Client: My target is the HicB-like antitoxin of toxin-antitoxin system domain-containing protein from Lactobacillus, or possibly one domain of it. The binder is an antibody Fv, numbered sequentially along each chain.

Target: MKKDLTYYMNLNYPTEFQKIVENDGETYYRVTIPKLPGLIAYGDTIDEGLVELEEAKKAWFSSCIRRNVKIPEPVQ

Starting design: VH: QVQLVQSGAEVKKPGASVKVSCKASGYIFIDFYYHWVRQAPGQGLEWMGYIYPYNGETKYNEKFKGKATMTSDTSASTAYMELSSLRSDDTAVYYCARSAANLGALDYWGQGTTVTVSS VL: DIVMTQSPSTLSASVGDRVTITCKASQSIDSFIAWYQQKPGKAPKLLISDTDILASGVPSRFSGSGSGTEFTLTISSLQPDDFATYFCQQTYSTPYTFGQGTKLEIK

This is the structural model for those sequences.
Amino acid sequence: MKKDLTYYMNLNYPTEFQKIVENDGETYYRVTIPKLPGLIAYGDTIDEGLVELEEAKKAWFSSCIRRNVKIPEPVQ
Amino acid sequence: QVQLVQSGAEVKKPGASVKVSCKASGYIFIDFYYHWVRQAPGQGLEWMGYIYPYNGETKYNEKFKGKATMTSDTSASTAYMELSSLRSDDTAVYYCARSAANLGALDYWGQGTTVTVSS
Amino acid sequence: DIVMTQSPSTLSASVGDRVTITCKASQSIDSFIAWYQQKPGKAPKLLISDTDILASGVPSRFSGSGSGTEFTLTISSLQPDDFATYFCQQTYSTPYTFGQGTKLEIK
């Protein structure tokens, strides 16, 4: 059975958050999934970052599937 | 302002090595992939490889394995490429360029570093 | 390695002309192609990614199309600033190979 976008979107990937403070005092959050190299999202709040992460995941997985690139899966 | 600034021109003798630097500014360094592209005099563009500083991942064009070594220094926001055992046909302009998460198009380029190898 | 073949190698045109540059891939690359403009002594500049996505600040007279193995870059009304060399690059799989270039010259 071929793993599709729905399959990968339902996997539970450990997610990391990092608060960024710019020189001008502006702050935002950087959200990453370490298992998925290059998948990065940003938001002014953690909740906005998570929303952006879901959209970024869709694009990231779709690109990999279309390129036939193996997608790392989380370990149970 | 996104910017990639490369080290200056180099003149080397055959058999020597050279290390080219590519300093990034205006964005989060580890969020991007750093590619190296060669352009010999009067020639087209040739992709050499990339490094992803976040996790140290590298990919090399097989043509340049053993010739090029790509590294990075996150604390200096700088990517490096070292060329070893230089030959006259290594004479070229070497560009660094970045790409986003999809490993796609090269949206910002350094100014290029001319490496000249002559006896 | 995926071979990218550009045509023509040299194109002569006048200001105001519509010009088309073609890249053919040796295998399907889906839509994963980028186009670059390079002027003498300068680094390449990204024009288009993923077949038809204009890069920031690129004039709308530039457009891209195609799928699979054949792709085009079109300049709808040539301006003096557009005389340069153009390269395609497949971004489908490593090594991310370039076409050999198309030099666009003033007629």

How does it sit?

Consultant: Every structure and binding effect we discuss is predicted by computation, not measured. VH Asp31 forms a salt bridge with target Arg30, hydrogen-bonds to target Tyr42 and lies against target Ile40. VH Ile28 meets target Ile20. VH Tyr52 covers the target's Pro37 and Gly38 and hydrogen-bonds to the backbone of that glycine, which VH Ala101 also touches.

VL faces the target's helical Arg66 and Arg67. VL Asp30 and Ser31 make polar contacts with the former, the backbones of VL Thr91 and Tyr92 hydrogen-bond to the latter, and VL Phe32 rests on both.

Client: Should I expect VH D31F with VL F32Q to boost binding?

Consultant: No, expect a steep decline, with no reliable pose. Phenylalanine cannot replace the aspartate's bonds to target Arg30 and Tyr42, and glutamine removes the ring lying on target Arg66 and Arg67. Either loss could be responsible.

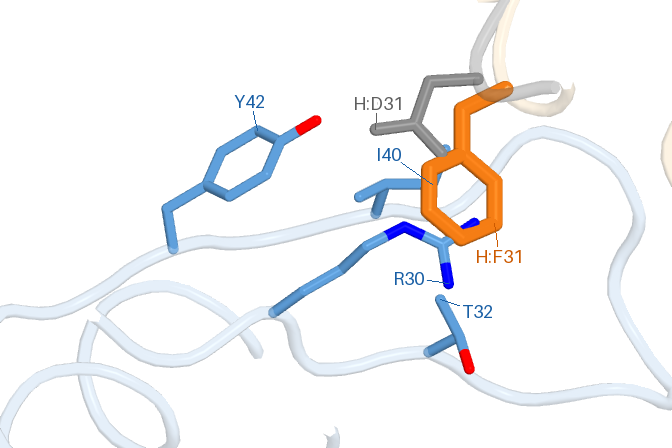
VH D31F overlaid on the starting pose near target Arg30, Ile40 and Tyr42, with the old side chain gray, the new one orange and target residues blue. Only one of the repeated predictions is pictured each time, with dashes for its possible hydrogen bonds; the text counts only contacts that most of the models share.

Client: Is a design with VH Y33F and VH L103F likely to gain or lose affinity?

Consultant: It is likely to gain, and it becomes the parent, the design that further changes build on. VH Phe33 settles against target Pro37 and Gly38, which the tyrosine only grazes. In CDR-H3, VH Phe103 reaches target Cys64 and Arg67, whereas leucine has no lasting contact. VH Tyr54 also picks up target Pro34, while VH Tyr52 and Ala101 stop packing against target Gly38. Better aromatic packing plausibly helps, but the credit belongs to the pair.

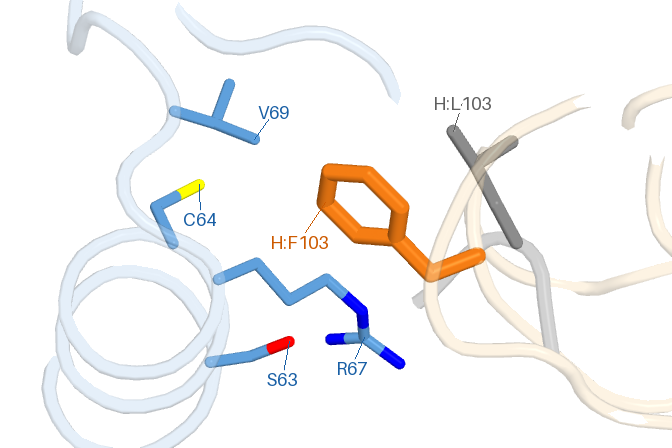
VH L103F beside target Ser63, Cys64 and Arg67.

Client: How do VH F103Q and VL D30Y alter recognition of the target?

Consultant: Predicted recognition worsens greatly, and the binder cannot be placed with confidence. The design gives up both the ring against target Cys64 and Arg67 and the charge paired with target Arg66, so both changes are suspects.

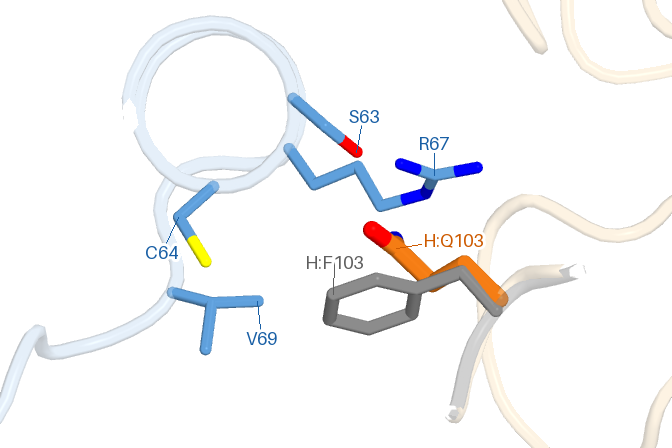
VH F103Q overlaid on the parent's pose near target Cys64 and Arg67.

Client: How would binding shift with VH D31E and VL T91S?

Consultant: It would likely weaken sharply, leaving no dependable pose. Glutamate keeps the charge but is longer, which may spoil the fit to target Arg30 and Tyr42. VL Thr91 bonds to target Arg67 through its backbone, which serine retains, though losing the methyl group might loosen the loop.

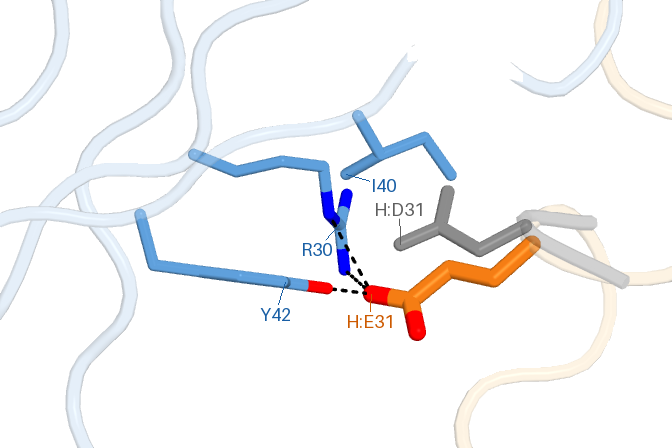
VH D31E beside target Arg30, Ile40 and Tyr42.

Client: Should I expect a boost from VH F103L with VL F32N?

Consultant: No, expect a large drop and an uncertain pose. Both changes take away rings that lie against target Arg67. The starting design docks with VH Leu103, so I suspect the small, polar VL Asn32 more, although it is not tested alone.

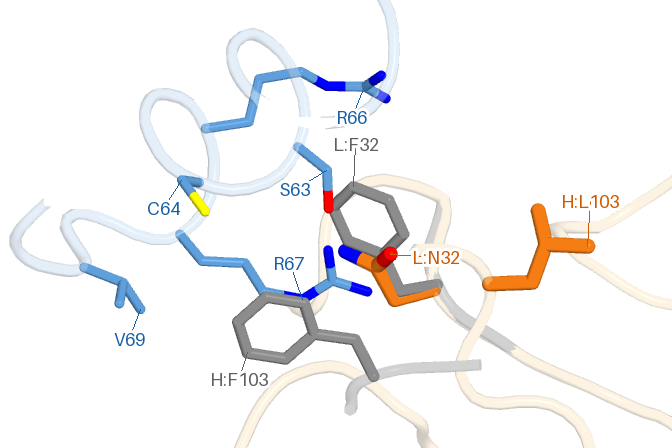
VH F103L and VL F32N overlaid on the parent's pose near target Cys64, Arg66 and Arg67.

Client: Assess whether VH D31M with VH F33L is likely to gain or lose affinity.

Consultant: It is likely to lose a great deal, and no convincing pose emerges. Within CDR-H1, methionine offers no charge for target Arg30, and leucine lacks the flat face that phenylalanine presents to target Pro37 and Gly38. Hydrophobicity alone seems insufficient for at least one of these positions.

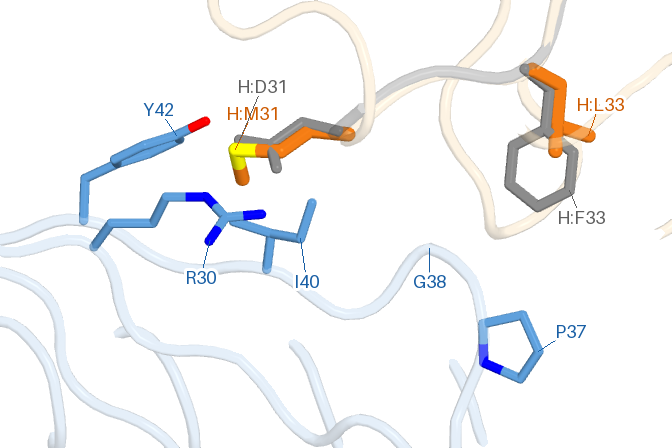
VH D31M and F33L overlaid on the parent's pose near target Arg30, Pro37, Gly38 and Tyr42.

Client: What do VH A101W and VL T51E do to recognition?

Consultant: Recognition is predicted to improve, and both changes pass into the new parent. VH Ala101 has no stable contact in the outgoing parent, whereas tryptophan reaches the target helix at Ala59, Trp60 and Ser63. Its broad ring probably covers surface that a methyl group cannot. VL position 51, in CDR-L2, makes no consistent contact before or after.

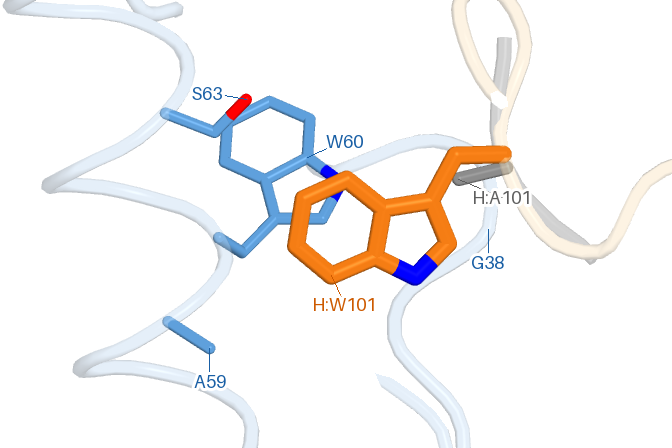
VH A101W beside target Ala59, Trp60 and Ser63.

Client: How would binding shift if the binder took on VH W101A alone?

Consultant: It would likely weaken. The contacts with target Ala59, Trp60 and Ser63 disappear. Because VL Glu51 stays, this reversal isolates the tryptophan as a contributor, and the parent keeps it.

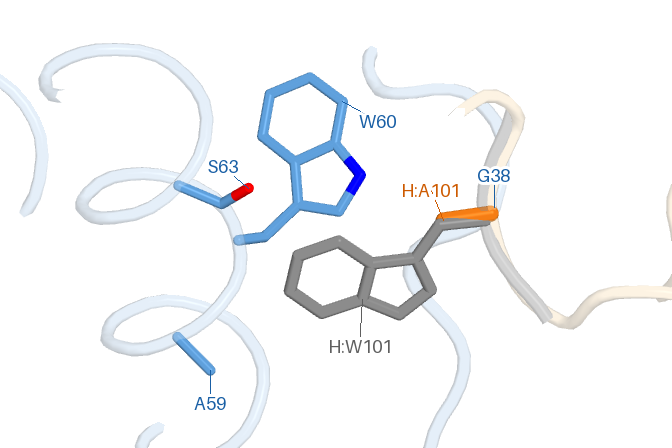
VH W101A beside target Ala59, Trp60 and Ser63.

Client: Should I expect VH W101A together with VH F103L to boost binding?

Consultant: No, expect a decline. VH Ala101 touches target Gly38 instead of the helix. VH Leu103 only brushes target Arg67, where phenylalanine makes a backbone hydrogen bond and also covers target Ser63 and Cys64. VH Asn102 picks up target Trp60 and Arg67, apparently too little to replace the rings.

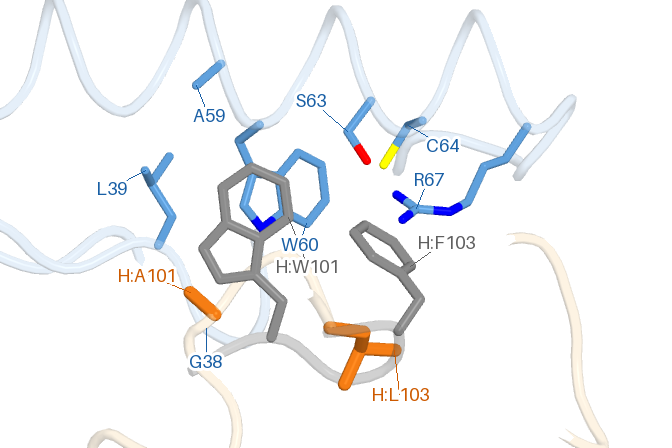
VH W101A and F103L among target Gly38, Trp60, Ser63, Cys64 and Arg67.

Client: Would VH I28R with VH Y52D gain or lose affinity?

Consultant: It is likely to lose heavily, with no trustworthy pose. Arginine puts a charge where isoleucine meets the nonpolar target Ile20. In CDR-H2, aspartate is probably too short to reproduce tyrosine's contact with target Pro37 and its bond to the target Gly38 backbone. The effects cannot be separated.

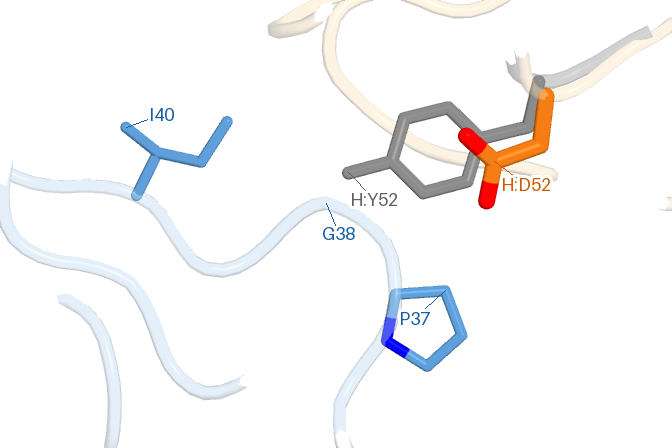
VH Y52D overlaid on the parent's pose near target Pro37, Gly38 and Ile40.

Client: How do VH F33E and VL D30Q alter the way the binder recognises the target?

Consultant: Modelled recognition becomes far worse, and the pose is unresolved. Glutamate brings a charge to target Pro37 and Gly38, which offer no opposite charge, while neutral glutamine cannot keep the salt bridge to target Arg66. Either could account for it.

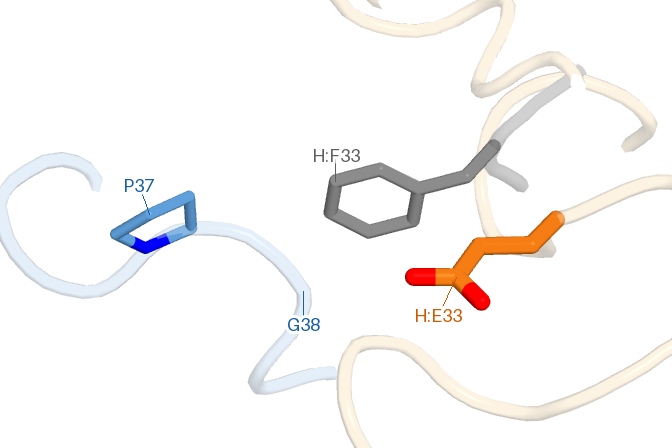
VH F33E beside target Pro37 and Gly38.

Client: How would binding shift with VH A100V?

Consultant: It would probably strengthen, and this design becomes the parent. Alanine and valine both just skim target Gly38, so the contacts do not explain the gain. The branched side chain might steady CDR-H3, but that is conjecture.

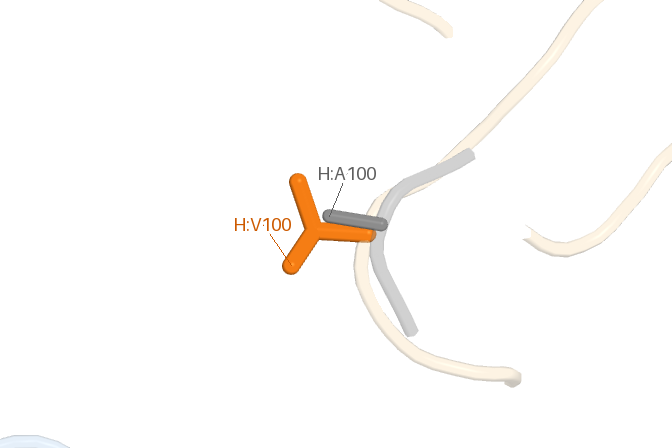
VH A100V, with no target residue close enough to be drawn.

Client: Should I expect VL D30Y on its own to boost binding?

Consultant: No, expect a large decline. Tyrosine rests against target Arg66, but the salt bridge goes, as do the hydrogen bonds from VL Ser31 to that arginine and from the VH Phe103 backbone to target Arg67. A new bond between VH Tyr54 and target Glu16 does not compensate. This single change suggests that packing cannot substitute for negative charge here.

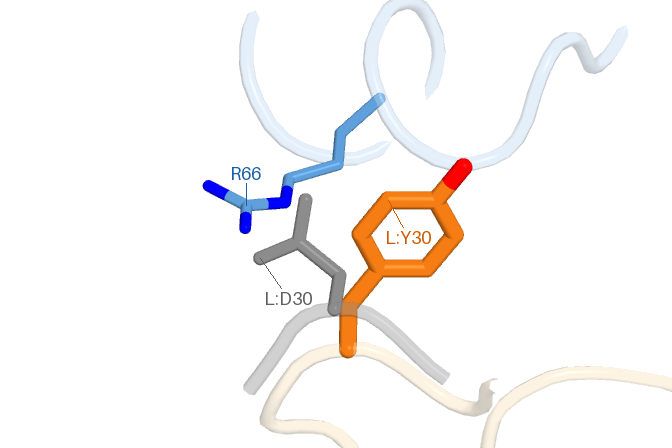
VL D30Y beside target Arg66.

Client: Assess whether VL Y92G is likely to gain or lose affinity.

Consultant: It is likely to lose a lot. The tyrosine in CDR-L3 leans on target Arg67, which glycine hardly reaches, and the VH Phe103 backbone loses its bond to the same arginine. The ring may hold that arginine in position for its other partners, and glycine may also make the loop too flexible.

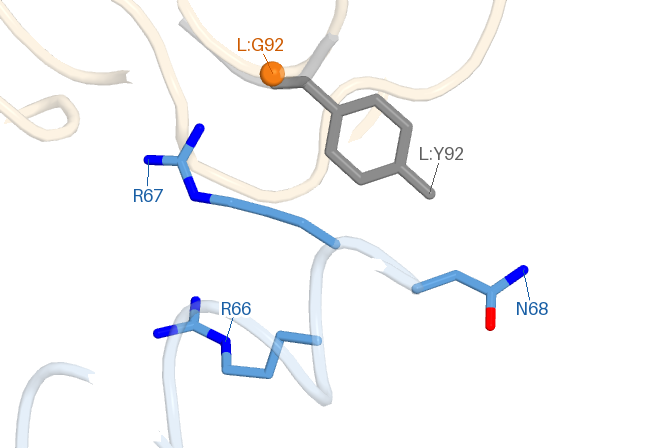
VL Y92G beside target Arg66, Arg67 and Asn68.

Client: How does recognition respond to VH Y52F with VH W101Y?

Consultant: It is predicted to worsen. VH Phe52 still covers the target loop but has no hydroxyl for the target Gly38 backbone. VH Tyr101 keeps only target Trp60, whereas the parent's tryptophan also touches target Ala59 and hydrogen-bonds to target Gly38. Keeping both positions aromatic seems not to make up for the lost bonds and reach.

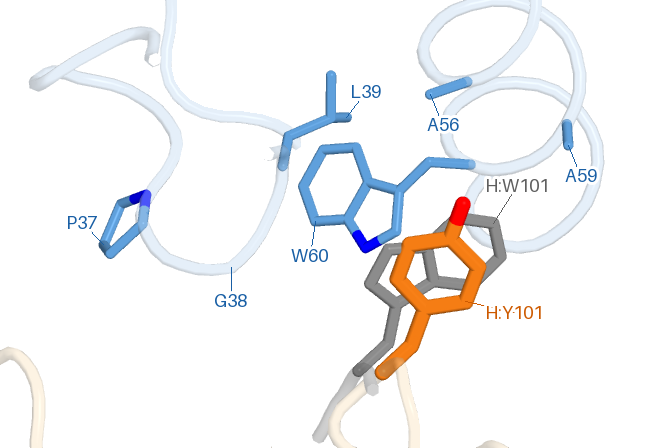
VH W101Y beside target Gly38, Ala59 and Trp60.

Client: How would binding shift if the binder took on VH D31V and VH Y52S?

Consultant: It would likely weaken severely, with no credible pose. Valine cannot make aspartate's polar contacts with target Arg30 and Tyr42, and serine is probably too small to span the gap to target Pro37 and Gly38. Neither can be blamed alone.

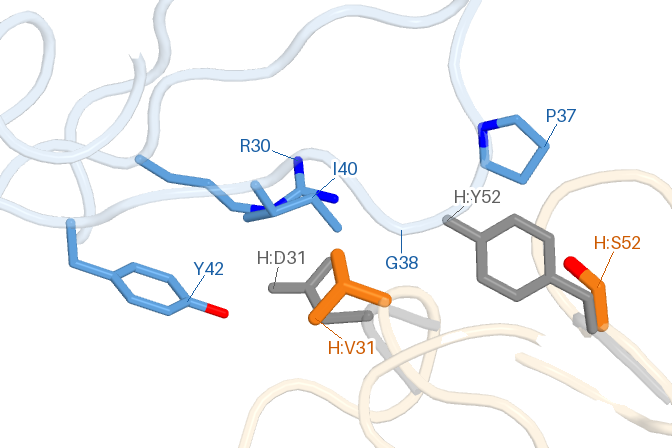
VH D31V and Y52S overlaid on the parent's pose near target Arg30, Pro37, Gly38 and Tyr42.

Client: Which design is best overall?

Consultant: The one carrying VH Y33F, A100V, A101W and L103F with VL T51E. Its predicted binding is far better than the starting design's, though confidence in the modelled interface is only moderate.

Final design: VH: QVQLVQSGAEVKKPGASVKVSCKASGYIFIDFFYHWVRQAPGQGLEWMGYIYPYNGETKYNEKFKGKATMTSDTSASTAYMELSSLRSDDTAVYYCARSVWNFGALDYWGQGTTVTVSS VL: DIVMTQSPSTLSASVGDRVTITCKASQSIDSFIAWYQQKPGKAPKLLISDEDILASGVPSRFSGSGSGTEFTLTISSLQPDDFATYFCQQTYSTPYTFGQGTKLEIK

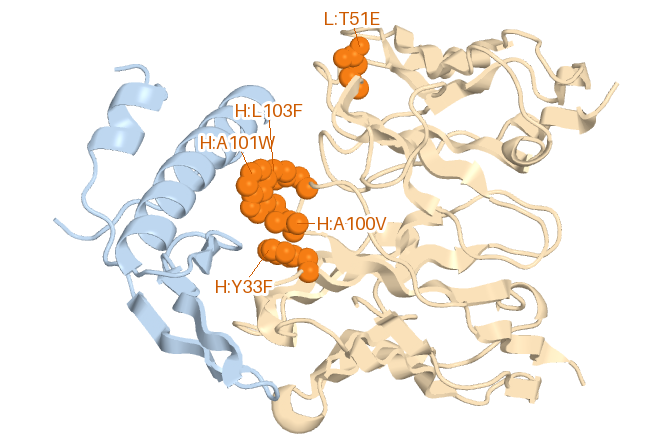
The whole final complex, with the target pale blue, the binder pale orange and side chains that differ from the start as orange spheres.

Client: What does this target want from a binder?

Consultant: The predictions favor aspartates facing its arginines: VL Asp30 for target Arg66, and VH Asp31 for target Arg30 and nearby Tyr42. They favor rings along the target helix, with VH Trp101 at target Ala59 and Trp60, and VH Phe103, VL Phe32 and VL Tyr92 around target Arg67. At the target's Pro37 and Gly38 loop, they favor VH Phe33 for packing, with VH Tyr52 and Trp101 bonding to the backbone. They also retain nonpolar VH Ile28 and prefer VH Val100, the latter for unclear reasons.

The evidence is cleanest for VL Asp30, VL Tyr92, VH Val100 and VH Trp101, each tested by a single change. The rest comes from pairs, and VL Glu51 has no demonstrated benefit of its own. The predictions argue against replacing either aspartate, shrinking the interface rings, or putting charges against the target's nonpolar patches.